# Fitting a minibinder to a ribosome hibernation promoting factor

A phenylalanine sits on one of this target's strands, its ring flanked by leucines and a tyrosine. The protein is ribosome hibernation promoting factor from a Clostridiales bacterium, and its partner here is a 63-residue helical minibinder. Nothing is measured in the lab: all structures and binding effects are computational predictions.

Target sequence: MKFVYIGKGMEVSESLKARVEKKLGKMERYFNKEAEATVRFKQQKGARNIIEITVSVGSLILRAEESSNDMYLSIDRAVDKLESQLRRYRTKLDKHLRDAKAEPVADLAVEDVYEEATYDVVRTKKFAVKPMSVEDAITQMELLGHDFFLFLNEDVDTMCVLYRRNDGSYGMLQPEM

Starting binder: HLSPEEFERRFQAAKREVDAILRRMGIEFQSERYRQQFIYLAAYTLVMFPGLDPEAFVEQLLQ

Predicted starting complex, target first:
Amino acid sequence: MKFVYIGKGMEVSESLKARVEKKLGKMERYFNKEAEATVRFKQQKGARNIIEITVSVGSLILRAEESSNDMYLSIDRAVDKLESQLRRYRTKLDKHLRDAKAEPVADLAVEDVYEEATYDVVRTKKFAVKPMSVEDAITQMELLGHDFFLFLNEDVDTMCVLYRRNDGSYGMLQPEM
Amino acid sequence: HLSPEEFERRFQAAKREVDAILRRMGIEFQSERYRQQFIYLAAYTLVMFPGLDPEAFVEQLLQ
Repeated sequence: MKFVYIGKGMEVSESLKARVEKKLGKMERYFNKEAEATVRFKQQKGARNIIEITVSVGSLILRAEESSNDMYLSIDRAVDKLESQLRRYRTKLDKHLRDAKAEPVADLAVEDVYEEATYDVVRTKKFAVKPMSVEDAITQMELLGHDFFLFLNEDVDTMCVLYRRNDGSYGMLQPEM
Repeated sequence: HLSPEEFERRFQAAKREVDAILRRMGIEFQSERYRQQFIYLAAYTLVMFPGLDPEAFVEQLLQ
């Protein structure tokens, strides 16, 4: 695994690099290709120690950001978040990496090449936000195998985004508009 | 977490990105109000989860 370190408002010590490399190095067992990790450290007022880790493997990109009052705690949390993401998508990630060896990485690269699809601007795709309860939204998100689900929350009559937390519980984003 | 100024900066950039993605995909909402609520929530989520690929994320929300 190849590492790039960027510090904003702080120097990146060898101790911080060693911690990241030790914990991220364990993730290489999930990949058939050499991964590149871009690690951004930020230190902000109020004892905010922020890390952003971006891992690139071929056309796949994984990213996590954590903040705490201790940069070493932020590192541990960010790596744990990346590992949790990988465990949920292990089958898809393994298939994508195998397909990249034998076939082009069409599933993700196709998204980047679809600029020509804009030629059909006259033909629009309608999207209707579905009203449902939070319990029904959870069920729909699980049936789709998605990590995020947008719905019209019947209980509060507003649009919400449902997501799964690393511990298996659910979080919900609700605008204050 | 992000400062209010940094959050606002990233949020406005994310809103422009989501709007551009929706236009490129030709997505039509029930109303302009629903379109703006979608952009707001998608952009907010992208700031809160900076590891997400904006196009893949928006496409997932539309499925």

That ring is the target's Phe148. The binder's second and third helices cover it and nearby side chains, while a binder loop forms backbone hydrogen bonds with the target's Lys125 and Phe127. Every mutation is in the binder, and each variant is compared with the baseline, the best design so far.

## The hydrophobic face and its surroundings

The first variant changes leucine 41 to phenylalanine, glycine 51 to tyrosine and leucine 62 to glutamate. Predicted affinity declines sharply. Leu41, on the second helix, had rested against the target's Leu150, Met159, Cys160 and Pro175, and Leu62 against Phe127, while Gly51 had no lasting contact. The variant cannot be placed reliably, perhaps because bulk and charge enter a greasy interface together.

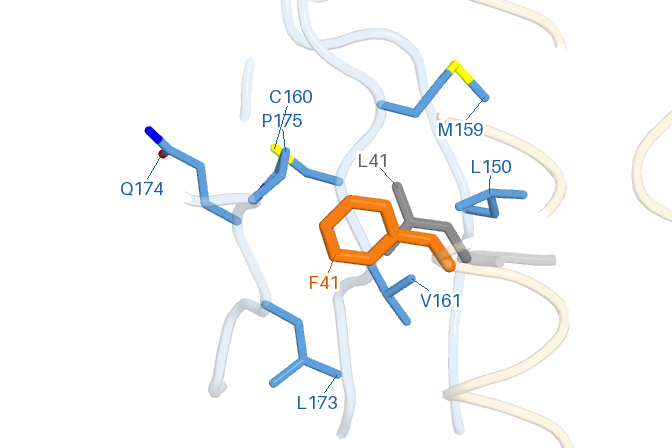
Leucine 41 to phenylalanine near the target's Leu150, Met159 and Pro175, with the old side chain gray, the new one orange and target residues blue. Here and below, any dashes link polar atoms that lie close in one sampled model; some don't hold up in repeat predictions, and the text doesn't count them.

With tyrosine 44 to aspartate and leucine 52 to valine, modelled binding is essentially unchanged. The short aspartate only grazes the target's Leu173, where the tyrosine had leaned, and valine still reaches Phe148. The binder shifts, bringing its Leu41 against the target's Leu173 and Gln174 and its Met48 against Tyr163, which may compensate.

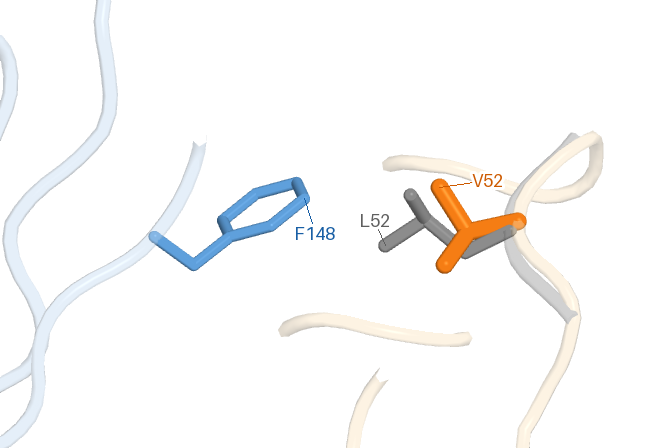
Leucine 52 to valine beside the target's Phe148.

In this binder, arginine 24 to serine does not appreciably alter predicted binding. The pose moves, but neither side chain at this first-helix position holds on to the target.

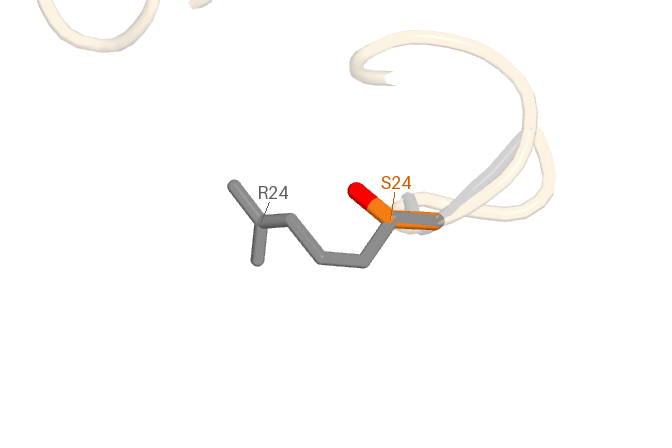
Arginine 24 to serine, with no target residue close enough to draw.

Glycine 51 to alanine with glutamine 60 to methionine brings no real departure from the baseline's computed affinity. Position 51 stays out of contact. On the third helix, methionine keeps the glutamine's contact with the target's His146 and replaces a hydrogen bond to Phe148's backbone with packing against that residue, apparently an even trade.

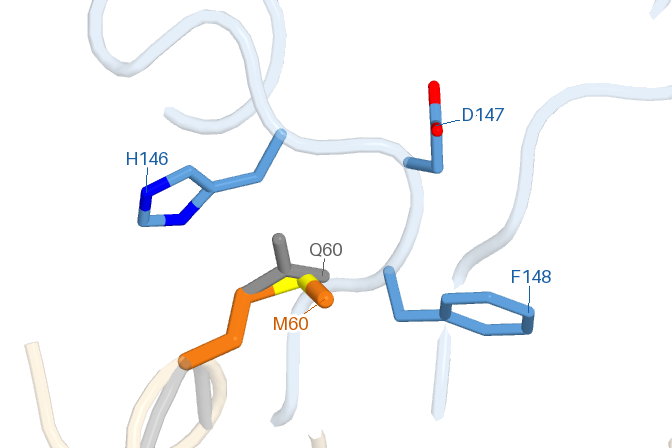
Glutamine 60 to methionine near the target's His146, Asp147 and Phe148.

Next come isoleucine 27 to tryptophan, phenylalanine 49 to tyrosine and glutamate 59 to histidine, and predicted binding weakens. The binder's Ile27 had touched the target's Lys125, Phe49 had met Phe148 and Tyr163, and Glu59 had no steady partner. No dependable pose emerges, so the cause stays open.

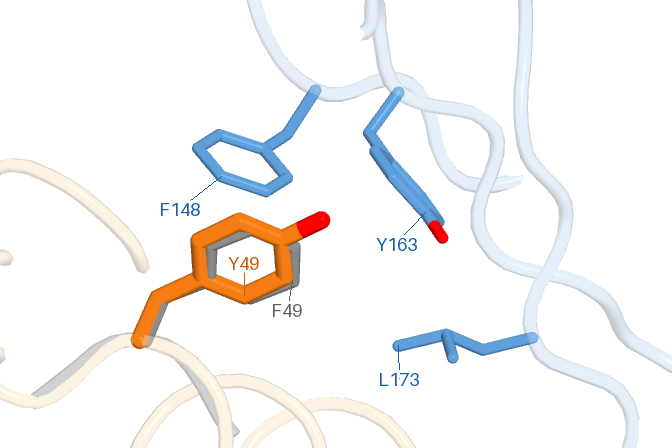
Phenylalanine 49 to tyrosine by the target's Phe148, Tyr163 and Leu173.

On its own, leucine 41 to tyrosine reduces modelled binding. Leucine's contacts around the target's Met159 and Pro175 give way to an uncertain placement. Both aromatic residues tried here appear in poorer variants, suggesting a space too tight for a rigid ring.

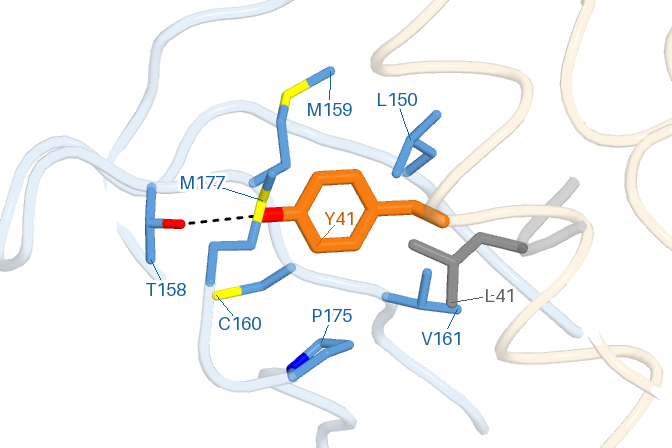
Leucine 41 to tyrosine among the target's Leu150, Met159, Val161 and Pro175.

Leucine 52 to valine, now alone, leaves expected affinity about level with the baseline. This loop position still touches the target's Phe148, and a shift again brings the binder's Leu41 to Leu173. Either aliphatic side chain seems to serve.

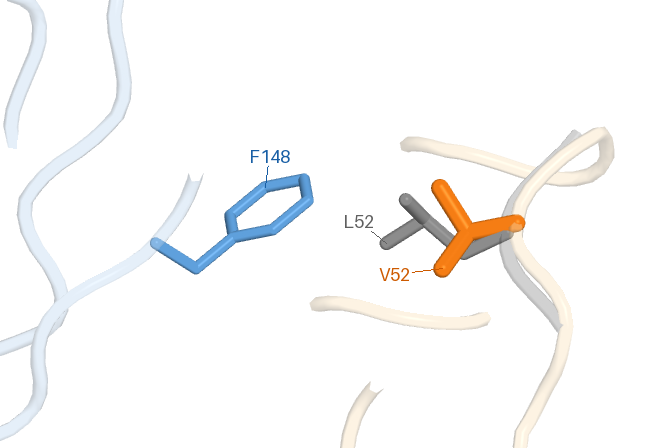
Leucine 52 to valine next to the target's Phe148.

## The third helix and the amino terminus

Combining leucine 2 to alanine, isoleucine 27 to phenylalanine and leucine 61 to arginine greatly weakens predicted binding. The binder's Leu2 had no stable contact, Ile27 lay against the target's Lys125, and Leu61 covered Phe148, Phe149 and Leu150. The complex becomes uncertain. Burying arginine's charge among those hydrophobic residues is a plausible cause, though not an isolated one.

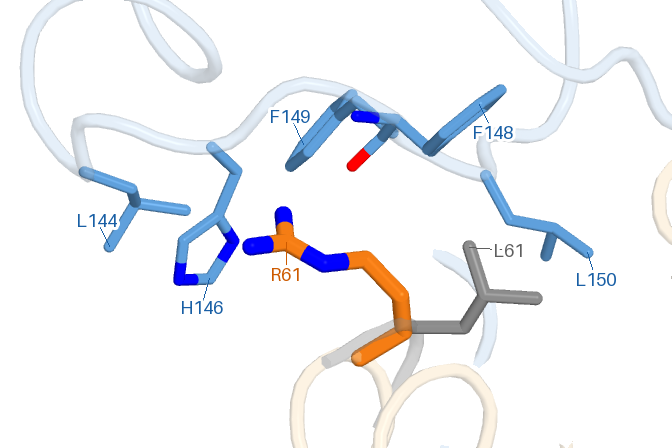
Leucine 61 to arginine near the target's Phe148, Phe149 and Leu150.

Histidine 1 to asparagine has little effect on computed binding. Neither residue engages the target, and although the binder moves and its Leu61 leaves the target's Phe149, that contact seems dispensable.

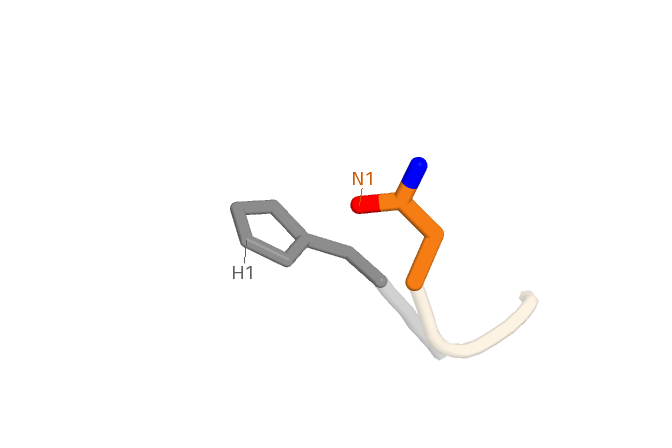
Histidine 1 to asparagine, with no target residue near enough to show.

For leucine 2 to arginine, predicted affinity stays close to the baseline. The pose shifts, but this position makes no steady contact before or after, which probably explains why it tolerates a charge.

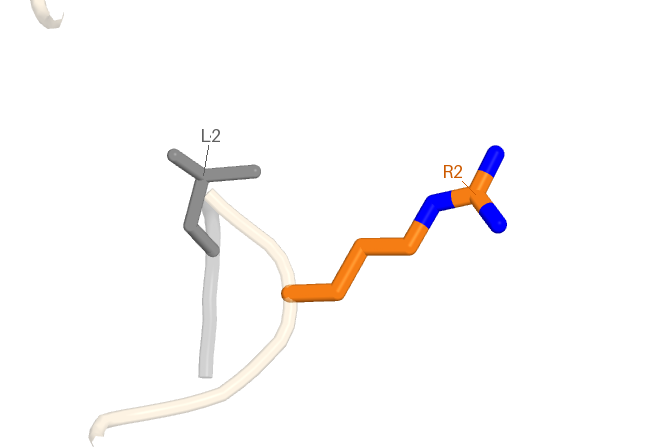
Leucine 2 to arginine, with no target residue in drawing range.

## Along the second helix and beyond

Phenylalanine 11 to histidine with tyrosine 40 to tryptophan improves modelled binding, and this variant becomes the baseline. Position 11, on the first helix, stays off the target. Tyr40 had touched the target's Pro175 and Met177, whereas in the shifted pose tryptophan keeps only Pro175. A broad ring can stack well on proline, but the contacts do not explain the gain, and neither mutation is tested alone.

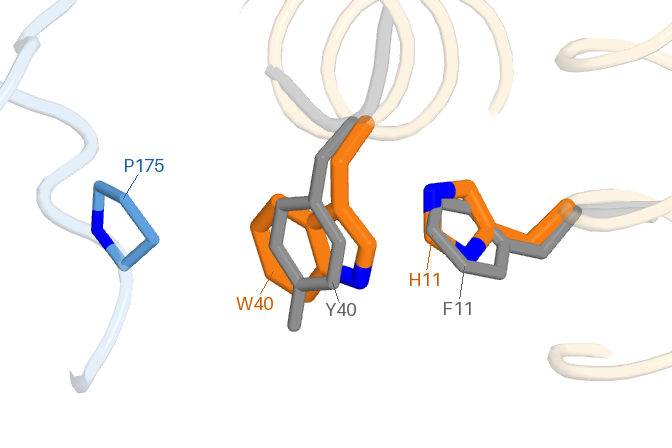
Tyrosine 40 to tryptophan and phenylalanine 11 to histidine, shown with the target's Pro175.

Together, phenylalanine 49 to leucine and glutamine 60 to tyrosine strongly reduce predicted binding. The binder's Phe49 had bridged the target's Phe148 and Tyr163, with Gln60 against His146, and now no trustworthy pose remains. Losing one ring or making room for the other could be responsible.

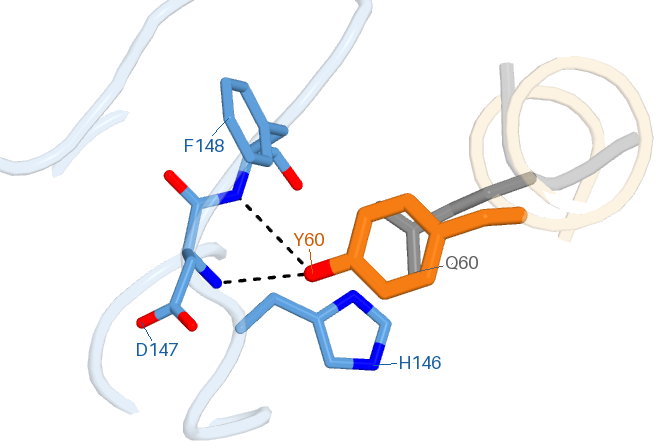
Glutamine 60 to tyrosine beside the target's His146, Asp147 and Phe148.

Tyrosine 44 to lysine raises computed affinity and is carried forward. Lysine still lies against the target's Leu173, presumably using its hydrocarbon stem. The binder's Gln37 gains hydrogen bonds to the target's Thr158 and the backbone of Met159, and Leu41 reaches Gln174, while Phe38 leaves Phe127 and Thr45 leaves Leu173. Since aspartate here was roughly neutral in a double variant, simply removing the ring is probably not enough: a long, flexible chain may let the helix settle better.

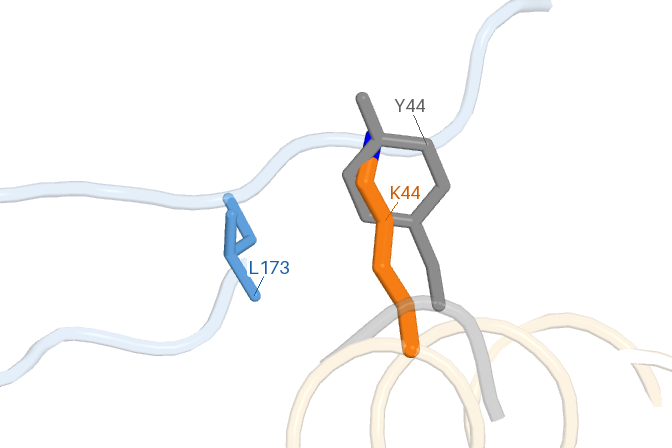
Tyrosine 44 to lysine against the target's Leu173.

With phenylalanine 49 to glutamate, leucine 61 to arginine and leucine 62 to isoleucine, predicted binding falls far below the baseline. The original residues had covered the target's Phe148 and Tyr163, Phe148 and Leu150, and Val110 and Phe127, respectively. The variant has no clear placement, consistent with a cost for putting charges on this hydrophobic face.

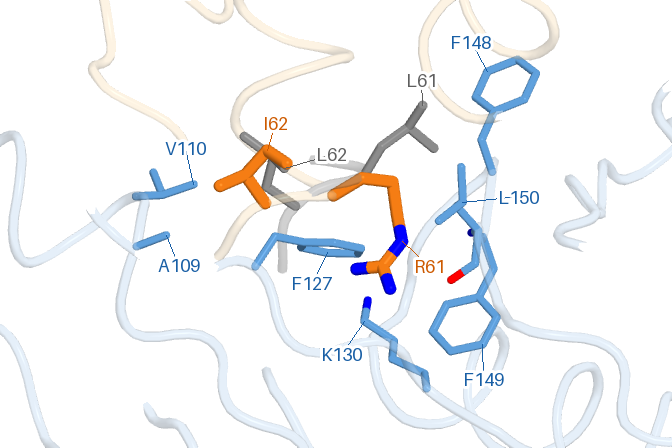
Leucine 61 to arginine and leucine 62 to isoleucine near the target's Val110, Phe127, Phe148 and Leu150.

Phenylalanine 38 to isoleucine plus leucine 62 to arginine cuts expected binding severely. The binder's Phe38 had rested on the target's Leu150, and Leu62 on Val110 and Phe127, but the new pose is unreliable. Either charge at position 62 accompanies a large loss, though always alongside other mutations.

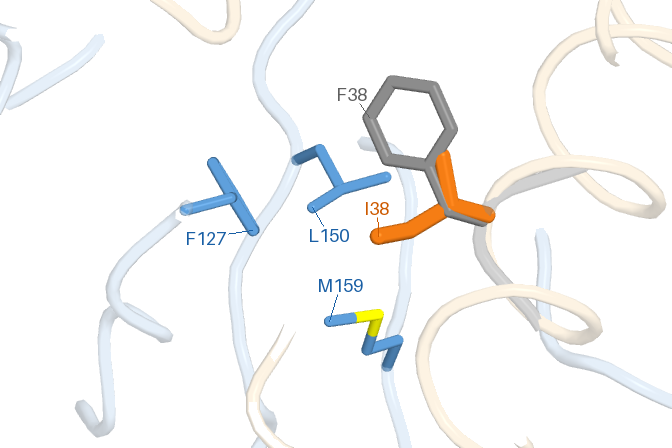
Phenylalanine 38 to isoleucine by the target's Phe127, Leu150 and Met159.

## The rim and the strands beneath it

Threonine 45 to serine shows no clear departure from the baseline's predicted affinity. Without the methyl group, this second-helix residue leaves the target's Phe148 and only brushes Val161 and Leu173. Possibly offsetting that, the binder's Arg33 gains a hydrogen bond to the backbone of the target's Asp157, and Trp40 reaches Gln174.

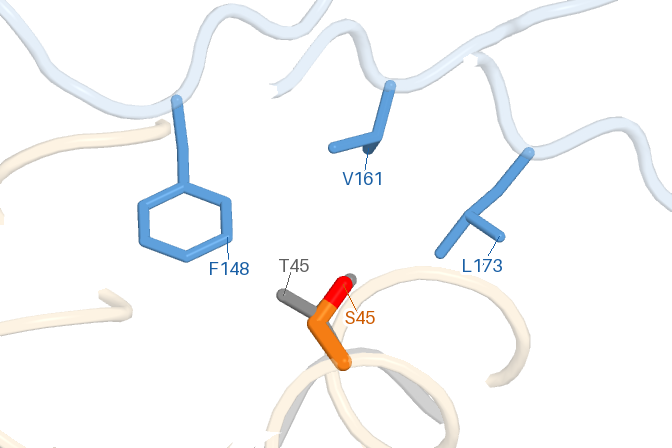
Threonine 45 to serine near the target's Phe148, Val161 and Leu173.

Glutamine 30 to glutamate, threonine 45 to serine and glutamine 60 to lysine together improve modelled binding, and all join the baseline. Where the binder's Gln30 merely touched the target's Val129, glutamate accepts a hydrogen bond from its backbone. Lys60 keeps the His146 contact, and its charge may suit the neighbouring Asp147. Ser45 behaves as before, with the same Arg33 and Trp40 gains, while Leu41 loses the target's Gln174 and Leu61 loses its hold on Phe148. Serine alone was neutral, which points toward the other mutations without separating them.

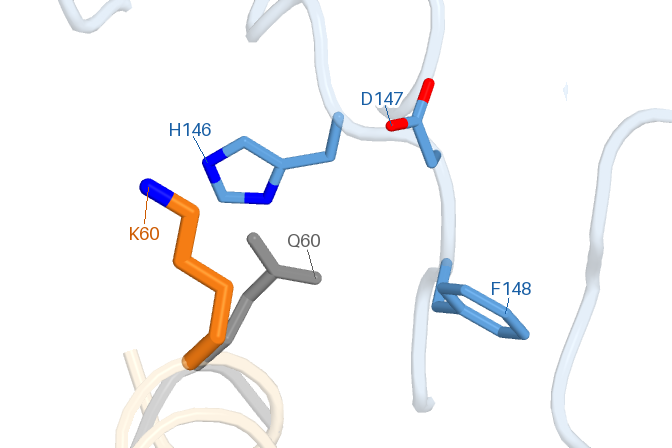
Glutamine 60 to lysine by the target's His146, Asp147 and Phe148.

Tyrosine 34 to serine with leucine 61 to phenylalanine greatly reduces predicted binding. The binder's Tyr34 had spanned the target's Val129, Leu152 and Met159, while Leu61 was only skimming the patch around Phe148 and Leu150. No convincing pose survives. Serine would leave much of tyrosine's footprint bare, though the added ring may also crowd the interface.

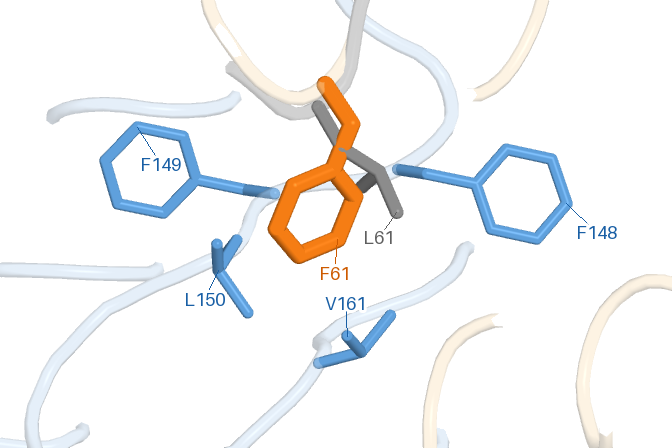
Leucine 61 to phenylalanine near the target's Phe148, Leu150 and Val161.

Phenylalanine 38 to tyrosine with phenylalanine 49 to valine lowers computed affinity. Tyrosine retains the target's Leu150, but valine keeps only Phe148 and misses Tyr163. The binder's Ser45 and Leu61 close in on Phe148, while Leu52 leaves it and Glu30 loses its hydrogen bond to Val129. Valine may be too short, although the hydroxyl at position 38 could also contribute.

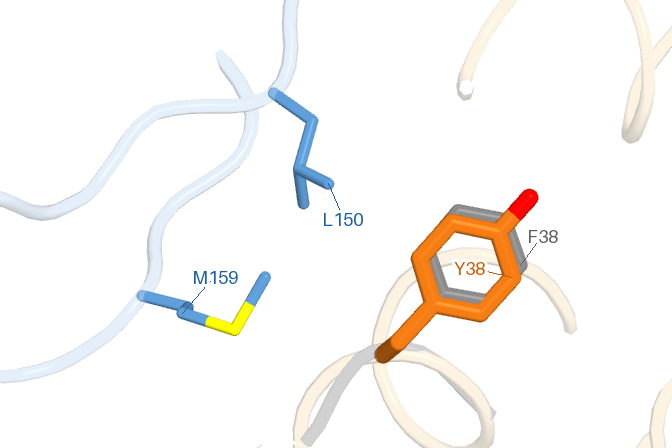
Phenylalanine 38 to tyrosine beside the target's Leu150 and Met159.

## What the target wants

The best design overall carries His11, Glu30, Trp40, Lys44, Ser45 and Lys60. It is predicted to bind far better than the starting binder, with a confidently modelled interface.

Final binder: HLSPEEFERRHQAAKREVDAILRRMGIEFESERYRQQFIWLAAKSLVMFPGLDPEAFVEKLLQ

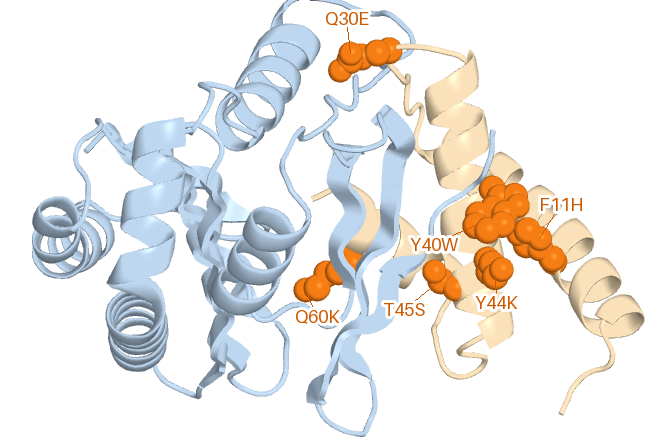
The final complex, with the target pale blue, the binder pale orange and side chains that differ from the start as orange spheres.

The predictions favor a closely fitted hydrophobic centre. The binder's Leu41 sits against the target's Met159, Val161, Leu173 and Pro175, and Phe49 bridges Phe148 and Tyr163. Every variant replacing either fares worse, although only position 41 is tested alone. The binder's Tyr34, Phe38, Phe57, Leu62 and a leucine or valine at 52 extend that cover.

Around the edge, the predictions favor lysine at binder position 44 and, as parts of combined changes, tryptophan at 40, glutamate at 30 and lysine at 60. Hydrogen bonds from the binder's Arg33 and Gln37, and from the backbone of Gly26 and Glu28, complete the modelled interface. Positions 1, 2 and 24 tolerate the substitutions tried. The clearest thing to avoid is a ring at 41, and the combined variants also argue against charges at 49, 61 or 62.